# Mutating a nanobody against a BolA family protein

The target was a BolA family transcriptional regulator from unclassified Pelagibacteraceae, possibly a single domain of the full protein.

Target sequence: MDINQLSKKIENKLLNDTSIKNVKIIDNTYKHLKHNSHQKGKYHIKLEIKSEILKKTNRIQSNKVIYKILSEELKTDIHSLQISFI

The site included a helix carrying target E11, N12 and L15 through D17, the loop from T18 to I20, and K21 on the following strand. Alongside lay target I53, L54 and T57, and a helical face bearing Q61, V65, K68 and I69.

The binder was a 121-residue nanobody, which started as: QVQLVESGGGLVQAGGSLRLSCAASGFTFSTYAMHWYRQAPGKEREWVAAIGGISLLTHYADSVKGRFTISRDNAKNTVYLQMNSLKPEDTAVYYCNVDIRSVGGPSPEYWGQGTQVTVSA

Modelled complex:
């Protein structure tokens, strides 16, 4: 799955769950090409998520919500996931 | 084809309770947020409650917080609205709703036919 296909899938899944107003997806894979943790065909992704409810929630619980929504993609396409709530 | 069918409405005395159901078909129910709306005679349709698909997070309008509870059963493709401490002001037709959003494509919304709730003084 290329990065454009993955980004659309992530955005659709997040927007069709509740409370998320906007998502920005940032591909940071280029920053990790020299590290031992880099896996071929997997991406290093940062999400900037606009959600008043998740922003007010405990950060550990808010991250768990996002990880639950994206559990399949984390197994197959995402090597690392960084999340910011805005 | 997406279908939403509400049931469970009726006549109840103030202070009473009702449980509404919305049976859903024609889409992957478990991944989409579901909503309840209501419309009183002569008023605009107003949002009541929402529940997330995967997240299961719940949200309520201020007018119903603490009295209404939204829930879902993904095995039955059904969303519920438990309405307690009912007031005459809750009298309305209650509608089930889903928005199916697609980035770069159509984002249709679907509505049920509604179920009447009447709360007598």
């Amino acid at each position: 799955m290329d990065i454009n296909q993955l980004s659309k899938k992530i955005e659709n899944k997040l927007l069709n769950d509740t409370s998320i107003k906007n998502v920005k997806i940032i591909d940071n894979t280029y920053k990790h090409l020299k590290h031992n943790s880099h896996q071929k065909g997997k991406y290093h992704i940062k999400l900037e998520i606009k959600s008043e409810i998740l922003k007010k929630t405990n950060r550990i619980q808010s991250n768990k919500v996002i990880y639950k929504i994206l559990s399949e993609e984390l197994k197959t396409d995402i090597h690392s996931l960084q999340i910011s709530f805005i | 084809q997406v279908q939403l069918v509400e049931s469970g409405g009726g006549l109840v005395q103030a202070g009473g309770s009702l449980r509404l159901s919305c049976a859903a078909s024609g889409f992957t129910f478990s991944t989409y947020a579901m909503h309840w709306y209501r419309q009183a005679p002569g008023k605009e349709r107003e949002w009541v409650a929402a529940i997330g698909g995967i997240s299961l997070l719940t949200h309520y309008a201020d007018s119903v917080k603490g009295r209404f509870t939204i829930s879902r059963d993904n095995a039955k493709n059904t969303v519920y609205l438990q309405m307690n401490s009912l007031k005459p002001e809750d009298t309305a037709v209650y509608y089930c709703n889903v928005d199916i959003r697609s980035v770069g494509g159509p984002s249709p919304e679907y509505w049920g036919q509604g179920t009447q709730v009447t709360v007598s003084a």

Numbering is sequential along each chain and follows no antibody scheme. Every structure and effect described here came from computational prediction, and none was measured. A script made each candidate by mutating the incumbent, meaning the best design so far.

## I54→Y and P108→D

Binder I54, in CDR2, packed against target K68 and I69 while its backbone hydrogen-bonded to D17 and K68. Binder P108, in CDR3, had no lasting contact. With both mutations, the binder was predicted to bind less tightly. No reliable pose emerged. Tyrosine may have been too bulky for the helical face, though its effect was not isolated.

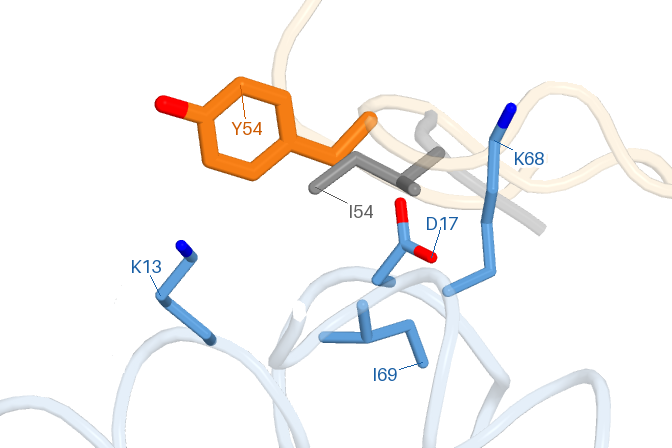
Binder I54→Y near target D17, K68 and I69, with the old side chain gray, the new one orange and target residues blue. The close-ups each come from a single predicted structure, whose polar contacts are dashed; some don't hold up in repeat predictions, and the text doesn't count them.

## S102→K

Binder S102, in CDR3, only grazed target N12. With lysine, the modelled binder held the target about as firmly, and the incumbent stayed. Lysine also just grazed N12, while binder L57 gained packing against target V65. This side chain probably contributed little to the interface.

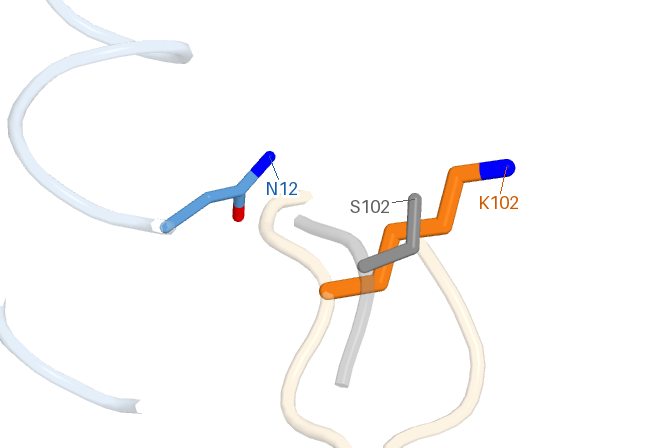
Binder S102→K beside target N12.

## S55→N

Binder S55, in CDR2, hydrogen-bonded to target D17 through both backbone and side chain. The S55→N variant's predicted affinity fell below the incumbent's. Its placement was uncertain. Asparagine can also donate hydrogen bonds, but its larger amide probably could not meet the carboxylate as serine's short hydroxyl had.

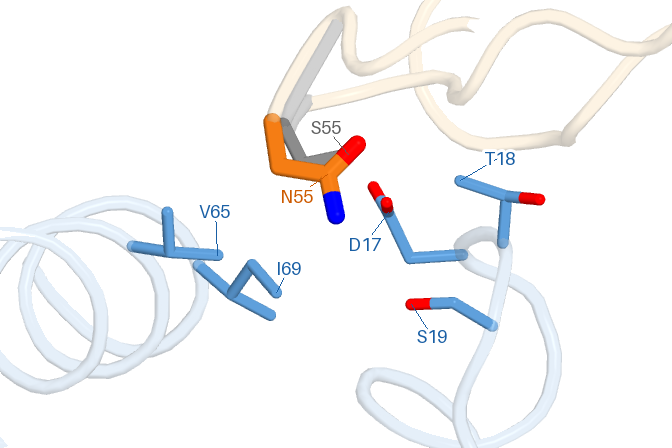
Binder S55→N, overlaid on the incumbent's pose, near target D17, V65 and I69.

## I51→Y and S55→D

Binder I51, in CDR2, lightly brushed target T18, and binder S55 bonded to target D17. With these mutations, the binder was expected to bind less tightly. The complex could not be modelled with confidence. Aspartate plausibly repelled target D17, although the tyrosine may also have disturbed CDR2.

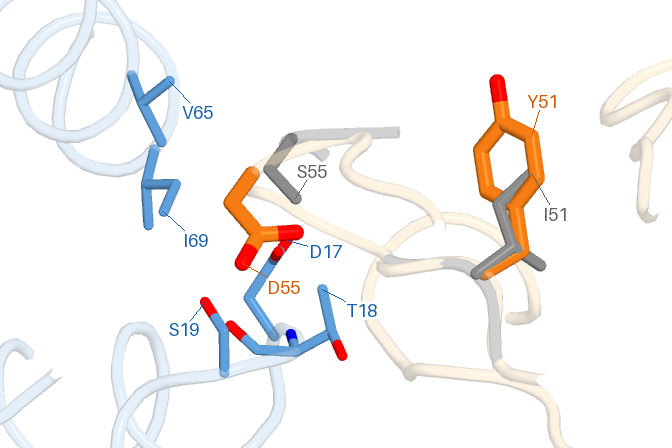
Binder I51→Y and S55→D, overlaid on the incumbent's pose, near target D17, T18 and S19.

## L57→K

Binder L57, in CDR2, sat loosely against target T18, S19, L54 and V65. With lysine, the binder held the target less firmly in the prediction. It found no dependable pose, perhaps because a charge was poorly suited to the hydrophobic surface of target L54 and V65.

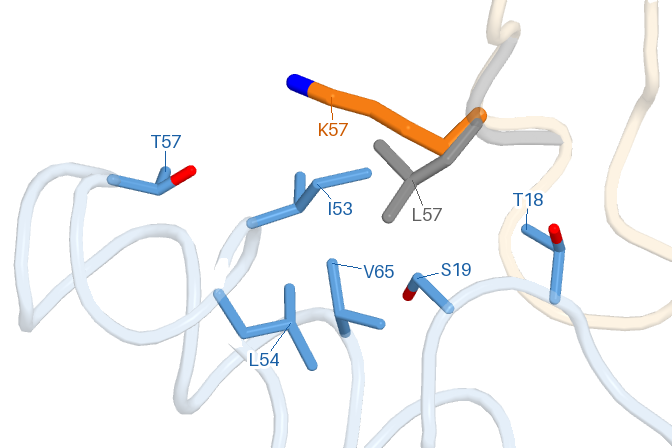
Binder L57→K, overlaid on the incumbent's pose, near target I53, L54 and V65.

## D99→K

Binder D99, in CDR3, made marginal contact with target N16. The D99→K variant's predicted affinity rose above the incumbent's, and the mutation was carried forward. Lysine's contact was equally marginal, while binder L57 gained packing on target V65. That packing had also appeared with S102→K, without benefit, so the contacts did not explain the gain. Removing a negative charge may have helped.

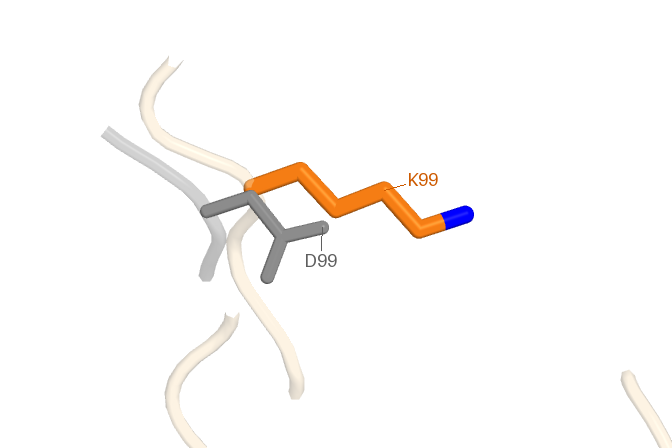
Binder D99→K, with no target residue close enough to draw.

## S55→R and R101→E

Binder S55 now had a backbone hydrogen bond to target K68 as well as its bonds to D17. Binder R101, in CDR3, rested on target L15 and bonded to N16 through its backbone. With both mutations, the binder was predicted to bind far less tightly. No trustworthy pose remained. Crowding at binder position 55, charge reversal at 101, or both could have been responsible.

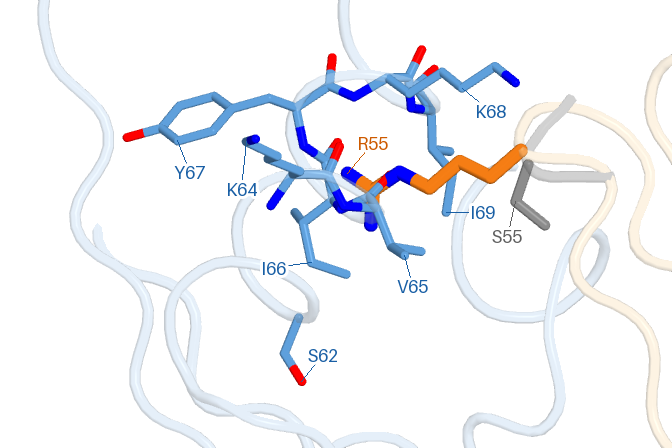
Binder S55→R, overlaid on the incumbent's pose, near target V65, K68 and I69.

## S55→Q

This candidate changed only binder S55, which bridged target D17 and K68. With glutamine, the modelled binder held the target much less firmly. It could not be placed reliably. As with asparagine, polarity was apparently insufficient, suggesting that side-chain size mattered.

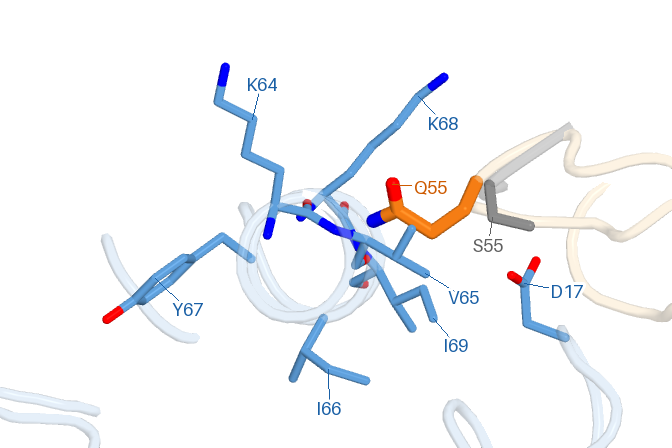
Binder S55→Q, overlaid on the incumbent's pose, near target D17, K68 and I69.

## Y32→F

Binder Y32, in CDR1, lay against target N16. The Y32→F variant's computed affinity stayed about level with the incumbent's, and tyrosine was retained. Phenylalanine made the same contact, so the ring probably mattered more than the hydroxyl.

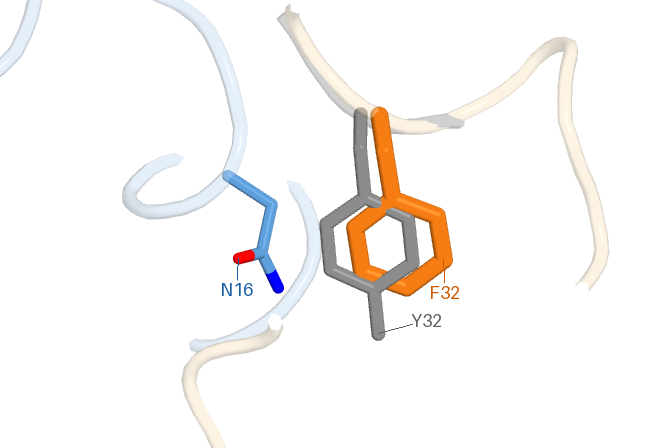
Binder Y32→F beside target N16.

## T31→Y

Binder T31, in CDR1, skimmed target N16 and D17. With tyrosine, the binder was expected to bind about as tightly, and the mutation was not kept. The ring made the same faint contacts, suggesting a peripheral position with room to spare.

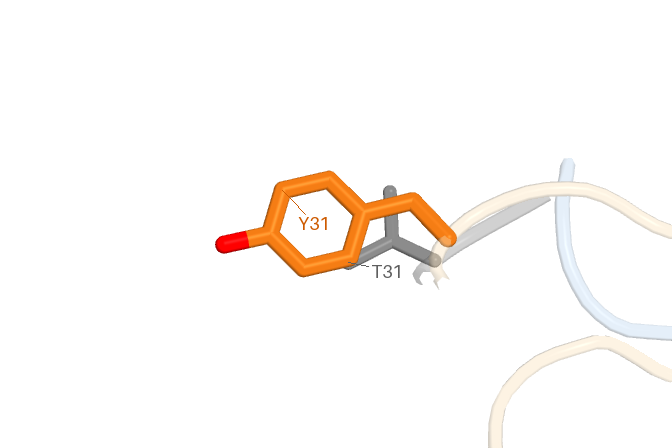
Binder T31→Y, with no target residue near enough to show.

## S55→D and V103→K

Binder S55 bonded to target D17 and K68. Binder V103, in CDR3, packed against target E11 and made a backbone hydrogen bond to N12. With these mutations, the binder held the target far less firmly in the prediction. Its pose was unresolved. Lysine might in principle have paired with target E11, but any benefit was probably outweighed by placing an acid beside D17.

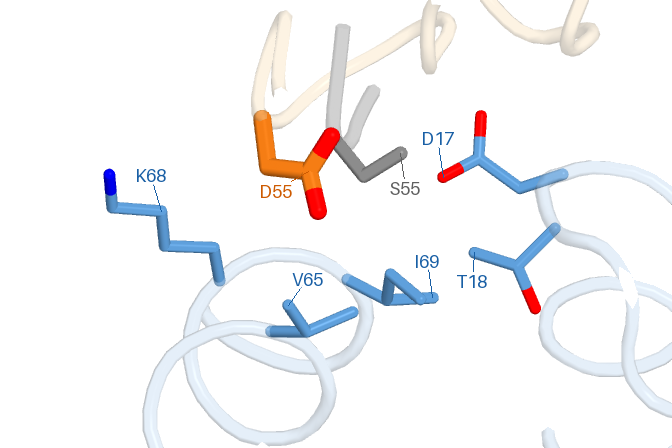
Binder S55→D near target D17, K68 and I69.

## S55→T and S102→T

Both serines gained a methyl group: binder S55, bonded to target D17 and K68, and binder S102, at the fringe of target N12. The variant's predicted affinity sank far below the incumbent's. No convincing pose emerged. Since position 102 had tolerated lysine, branching at 55 was the likelier problem, though neither threonine was tested alone.

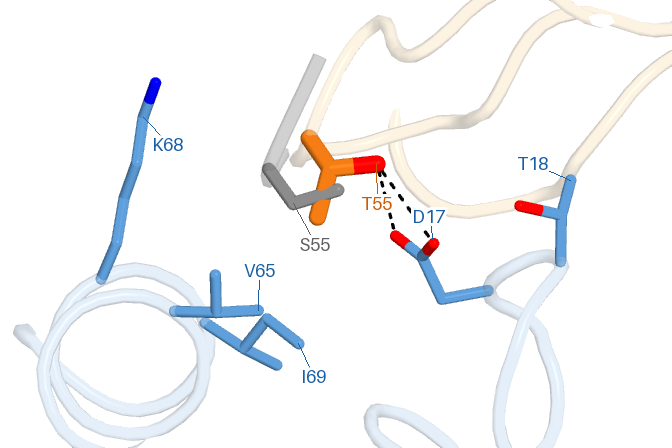
Binder S55→T near target D17, V65 and I69.

## G53→S and S55→T

Binder G53, in CDR2, hydrogen-bonded to target D17, including backbone to backbone, and binder S55 engaged target D17 and K68. With both mutations, the binder was computed to bind much less tightly. Its contacts could not be assigned. Threonine was again a suspect, and replacing glycine may also have strained the loop.

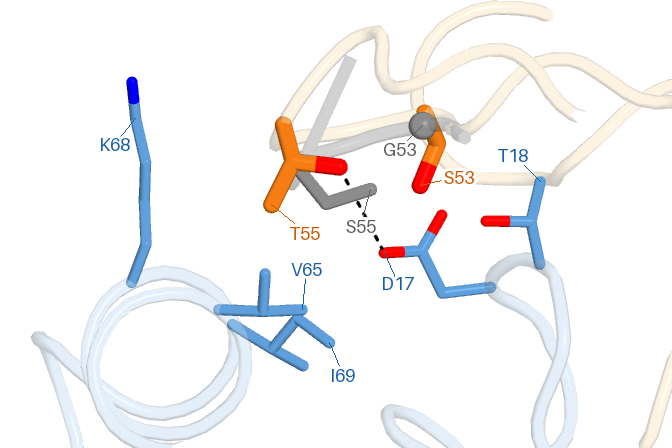
Binder G53→S and S55→T near target D17, T18 and K68.

## T31→R and A33→L

In CDR1, binder T31 skimmed target N16 and D17, while binder A33 shared a backbone-to-backbone hydrogen bond with target N16 and packed against D17. With this pair, the modelled binder held the target more firmly and became the incumbent.

Binder L33 kept the backbone bond and now leaned on target T18, whereas binder R31 remained peripheral. Leucine's longer reach toward the threonine's methyl group offered a plausible explanation, but the mutations were not separated.

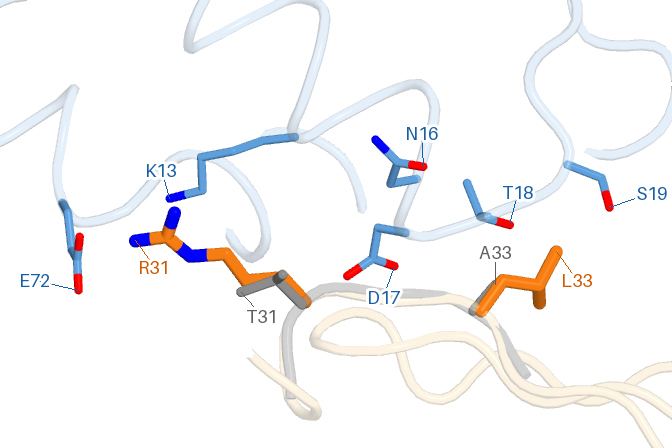
Binder T31→R and A33→L near target K13, N16, D17 and T18.

## L57→F and K99→V

Binder L57 rested on target V65, and binder K99 hardly reached target N16. The variant's predicted affinity rose far above the incumbent's, and both mutations were carried forward.

Binder F57 packed across target I53, L54, T57 and V65, while binder V99 stayed marginal. Elsewhere, binder H59 gained a hydrogen bond to target S19, and target N12 gained a bond from binder R101's backbone and packing from binder V103. Binder I54 lost its backbone bond to target K68. The aromatic ring probably covered the largely hydrophobic patch better than leucine, consistent with lysine's poor showing there, although valine may have contributed by reshaping CDR3.

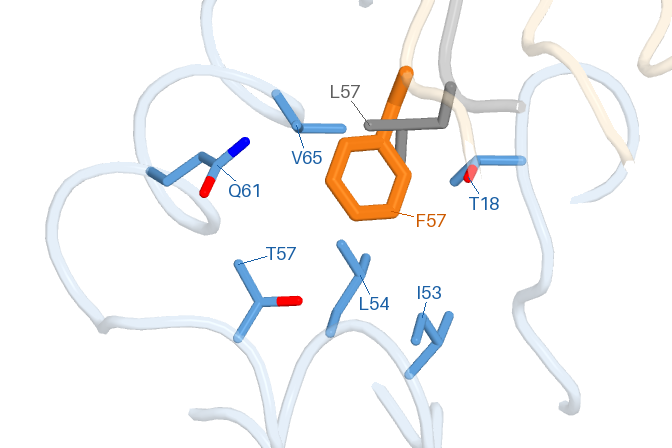
Binder L57→F among target I53, L54, T57 and V65.

## R31→K and G52→R

Binder R31 brushed target N12, K13, N16 and D17, and binder G52, in CDR2, just reached target D17. With both mutations, the binder was predicted to bind far less tightly. No reliable arrangement was found. Lysine preserved the charge at 31, so the likelier cause was forcing arginine into a space previously occupied by glycine.

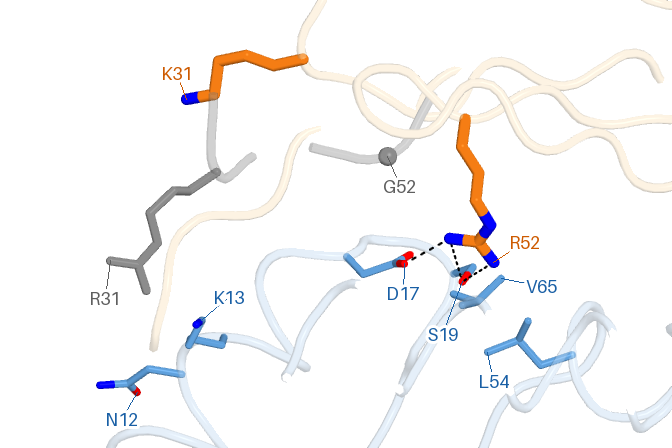
Binder R31→K and G52→R near target N12, K13, D17 and S19.

## R31→W and L33→Y

Binder R31 made only glancing contacts, while binder L33 bonded to target N16's backbone and packed against T18 and S19. With these aromatics, the modelled binder held the target much less firmly. Its placement was uncertain. Position 31 had accepted tyrosine earlier, so a rigid ring at 33 may have crowded the target loop, though tryptophan could have shared the blame.

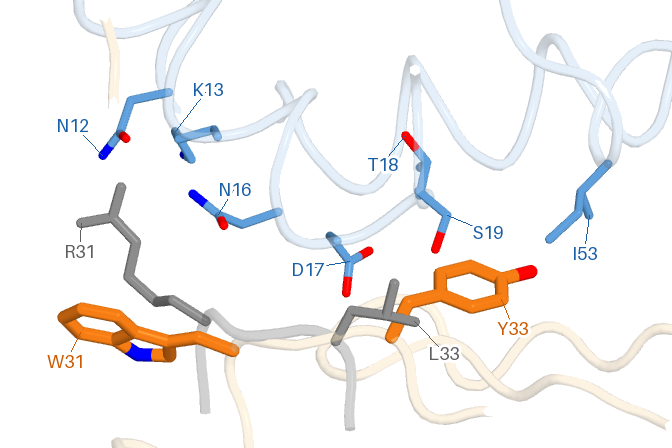
Binder R31→W and L33→Y near target N16, D17, T18 and S19.

## G53→K and S55→Y

Binder G53 bonded to target D17's backbone. Binder S55 bonded to target D17 and K68 and by now also packed against I69. The variant's computed affinity dropped far below the incumbent's. There was no dependable pose to inspect, but large side chains probably prevented CDR2 from closing around target D17.

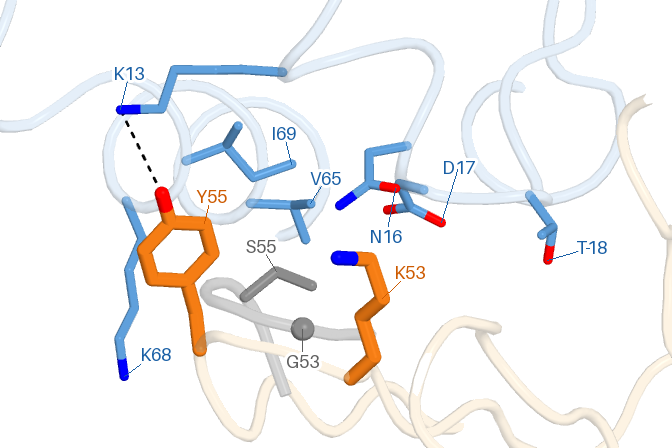
Binder G53→K and S55→Y near target D17, K68 and I69.

## L33→H and H59→W

Binder L33 bonded to target N16's backbone and covered T18 and S19. Binder H59, in CDR2, hydrogen-bonded to target S19 and packed against I53. With both mutations, the binder was expected to bind less tightly.

Binder H33 kept the backbone bond, added a side-chain bond to target N16's backbone, and packed on D17 and T18. Binder W59 lay against target T18, S19 and I53 but lacked the hydrogen bond to S19. Losing that bond, or burying a more polar residue at 33, may have outweighed the added contacts.

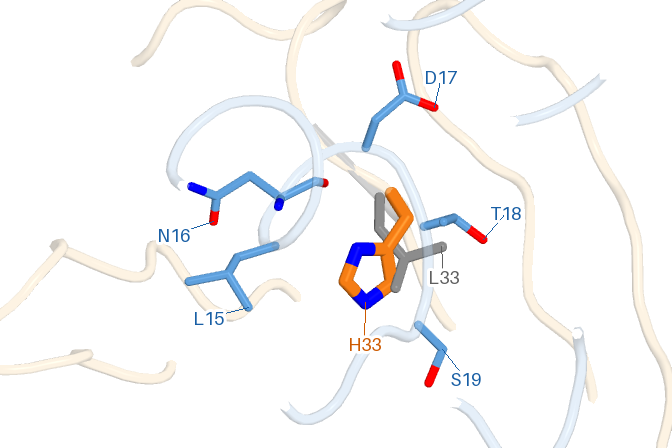
Binder L33→H near target N16, D17 and T18.

## The resulting design: T31→R, A33→L, L57→F and D99→V

The best design overall came from the L57→F and K99→V candidate. It had a confidently modelled interface and was predicted to bind far more tightly than the starting nanobody.

Final sequence: QVQLVESGGGLVQAGGSLRLSCAASGFTFSRYLMHWYRQAPGKEREWVAAIGGISLFTHYADSVKGRFTISRDNAKNTVYLQMNSLKPEDTAVYYCNVVIRSVGGPSPEYWGQGTQVTVSA

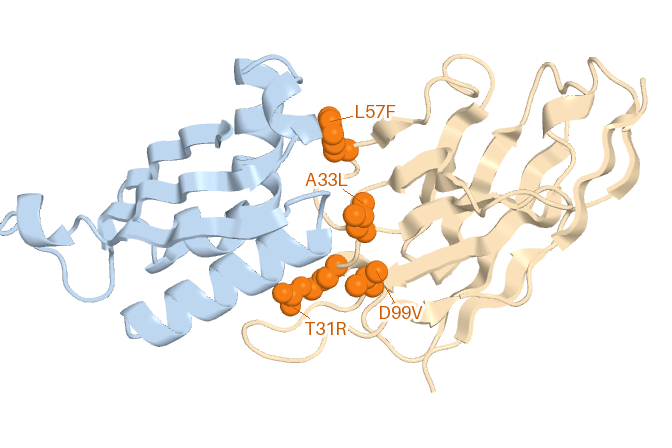
The whole final complex, with the target pale blue, the binder pale orange and side chains that differ from the start as orange spheres.

## What the predictions favored

The predictions favored a compact CDR2 around target D17, with glycines at binder positions 52 and 53, I54 against target K68 and I69, and above all serine at 55. Every candidate replacing that serine fared worse, although only asparagine and glutamine were tested alone.

Around this core, they favored hydrophobic packing: phenylalanine at binder 57 over target I53, L54 and V65, and leucine at binder 33 against target T18 and S19. Each arrived with a partner mutation, so its individual credit remained an inference. The best design also kept an aromatic ring at binder 32 against target N16, a hydrogen-bonding histidine at binder 59, binder R101 bonded to the backbone of target L15, I20 and K21, and binder V103 against target E11 and N12.

Binder positions 31 and 102 looked more permissive, and 99 seemed better without an acid. The predictions argued against lysine at 57, anything larger than serine at 55 and, less certainly because the mutations were paired, extra bulk at 52 through 54, rings at 33 and tryptophan at 59.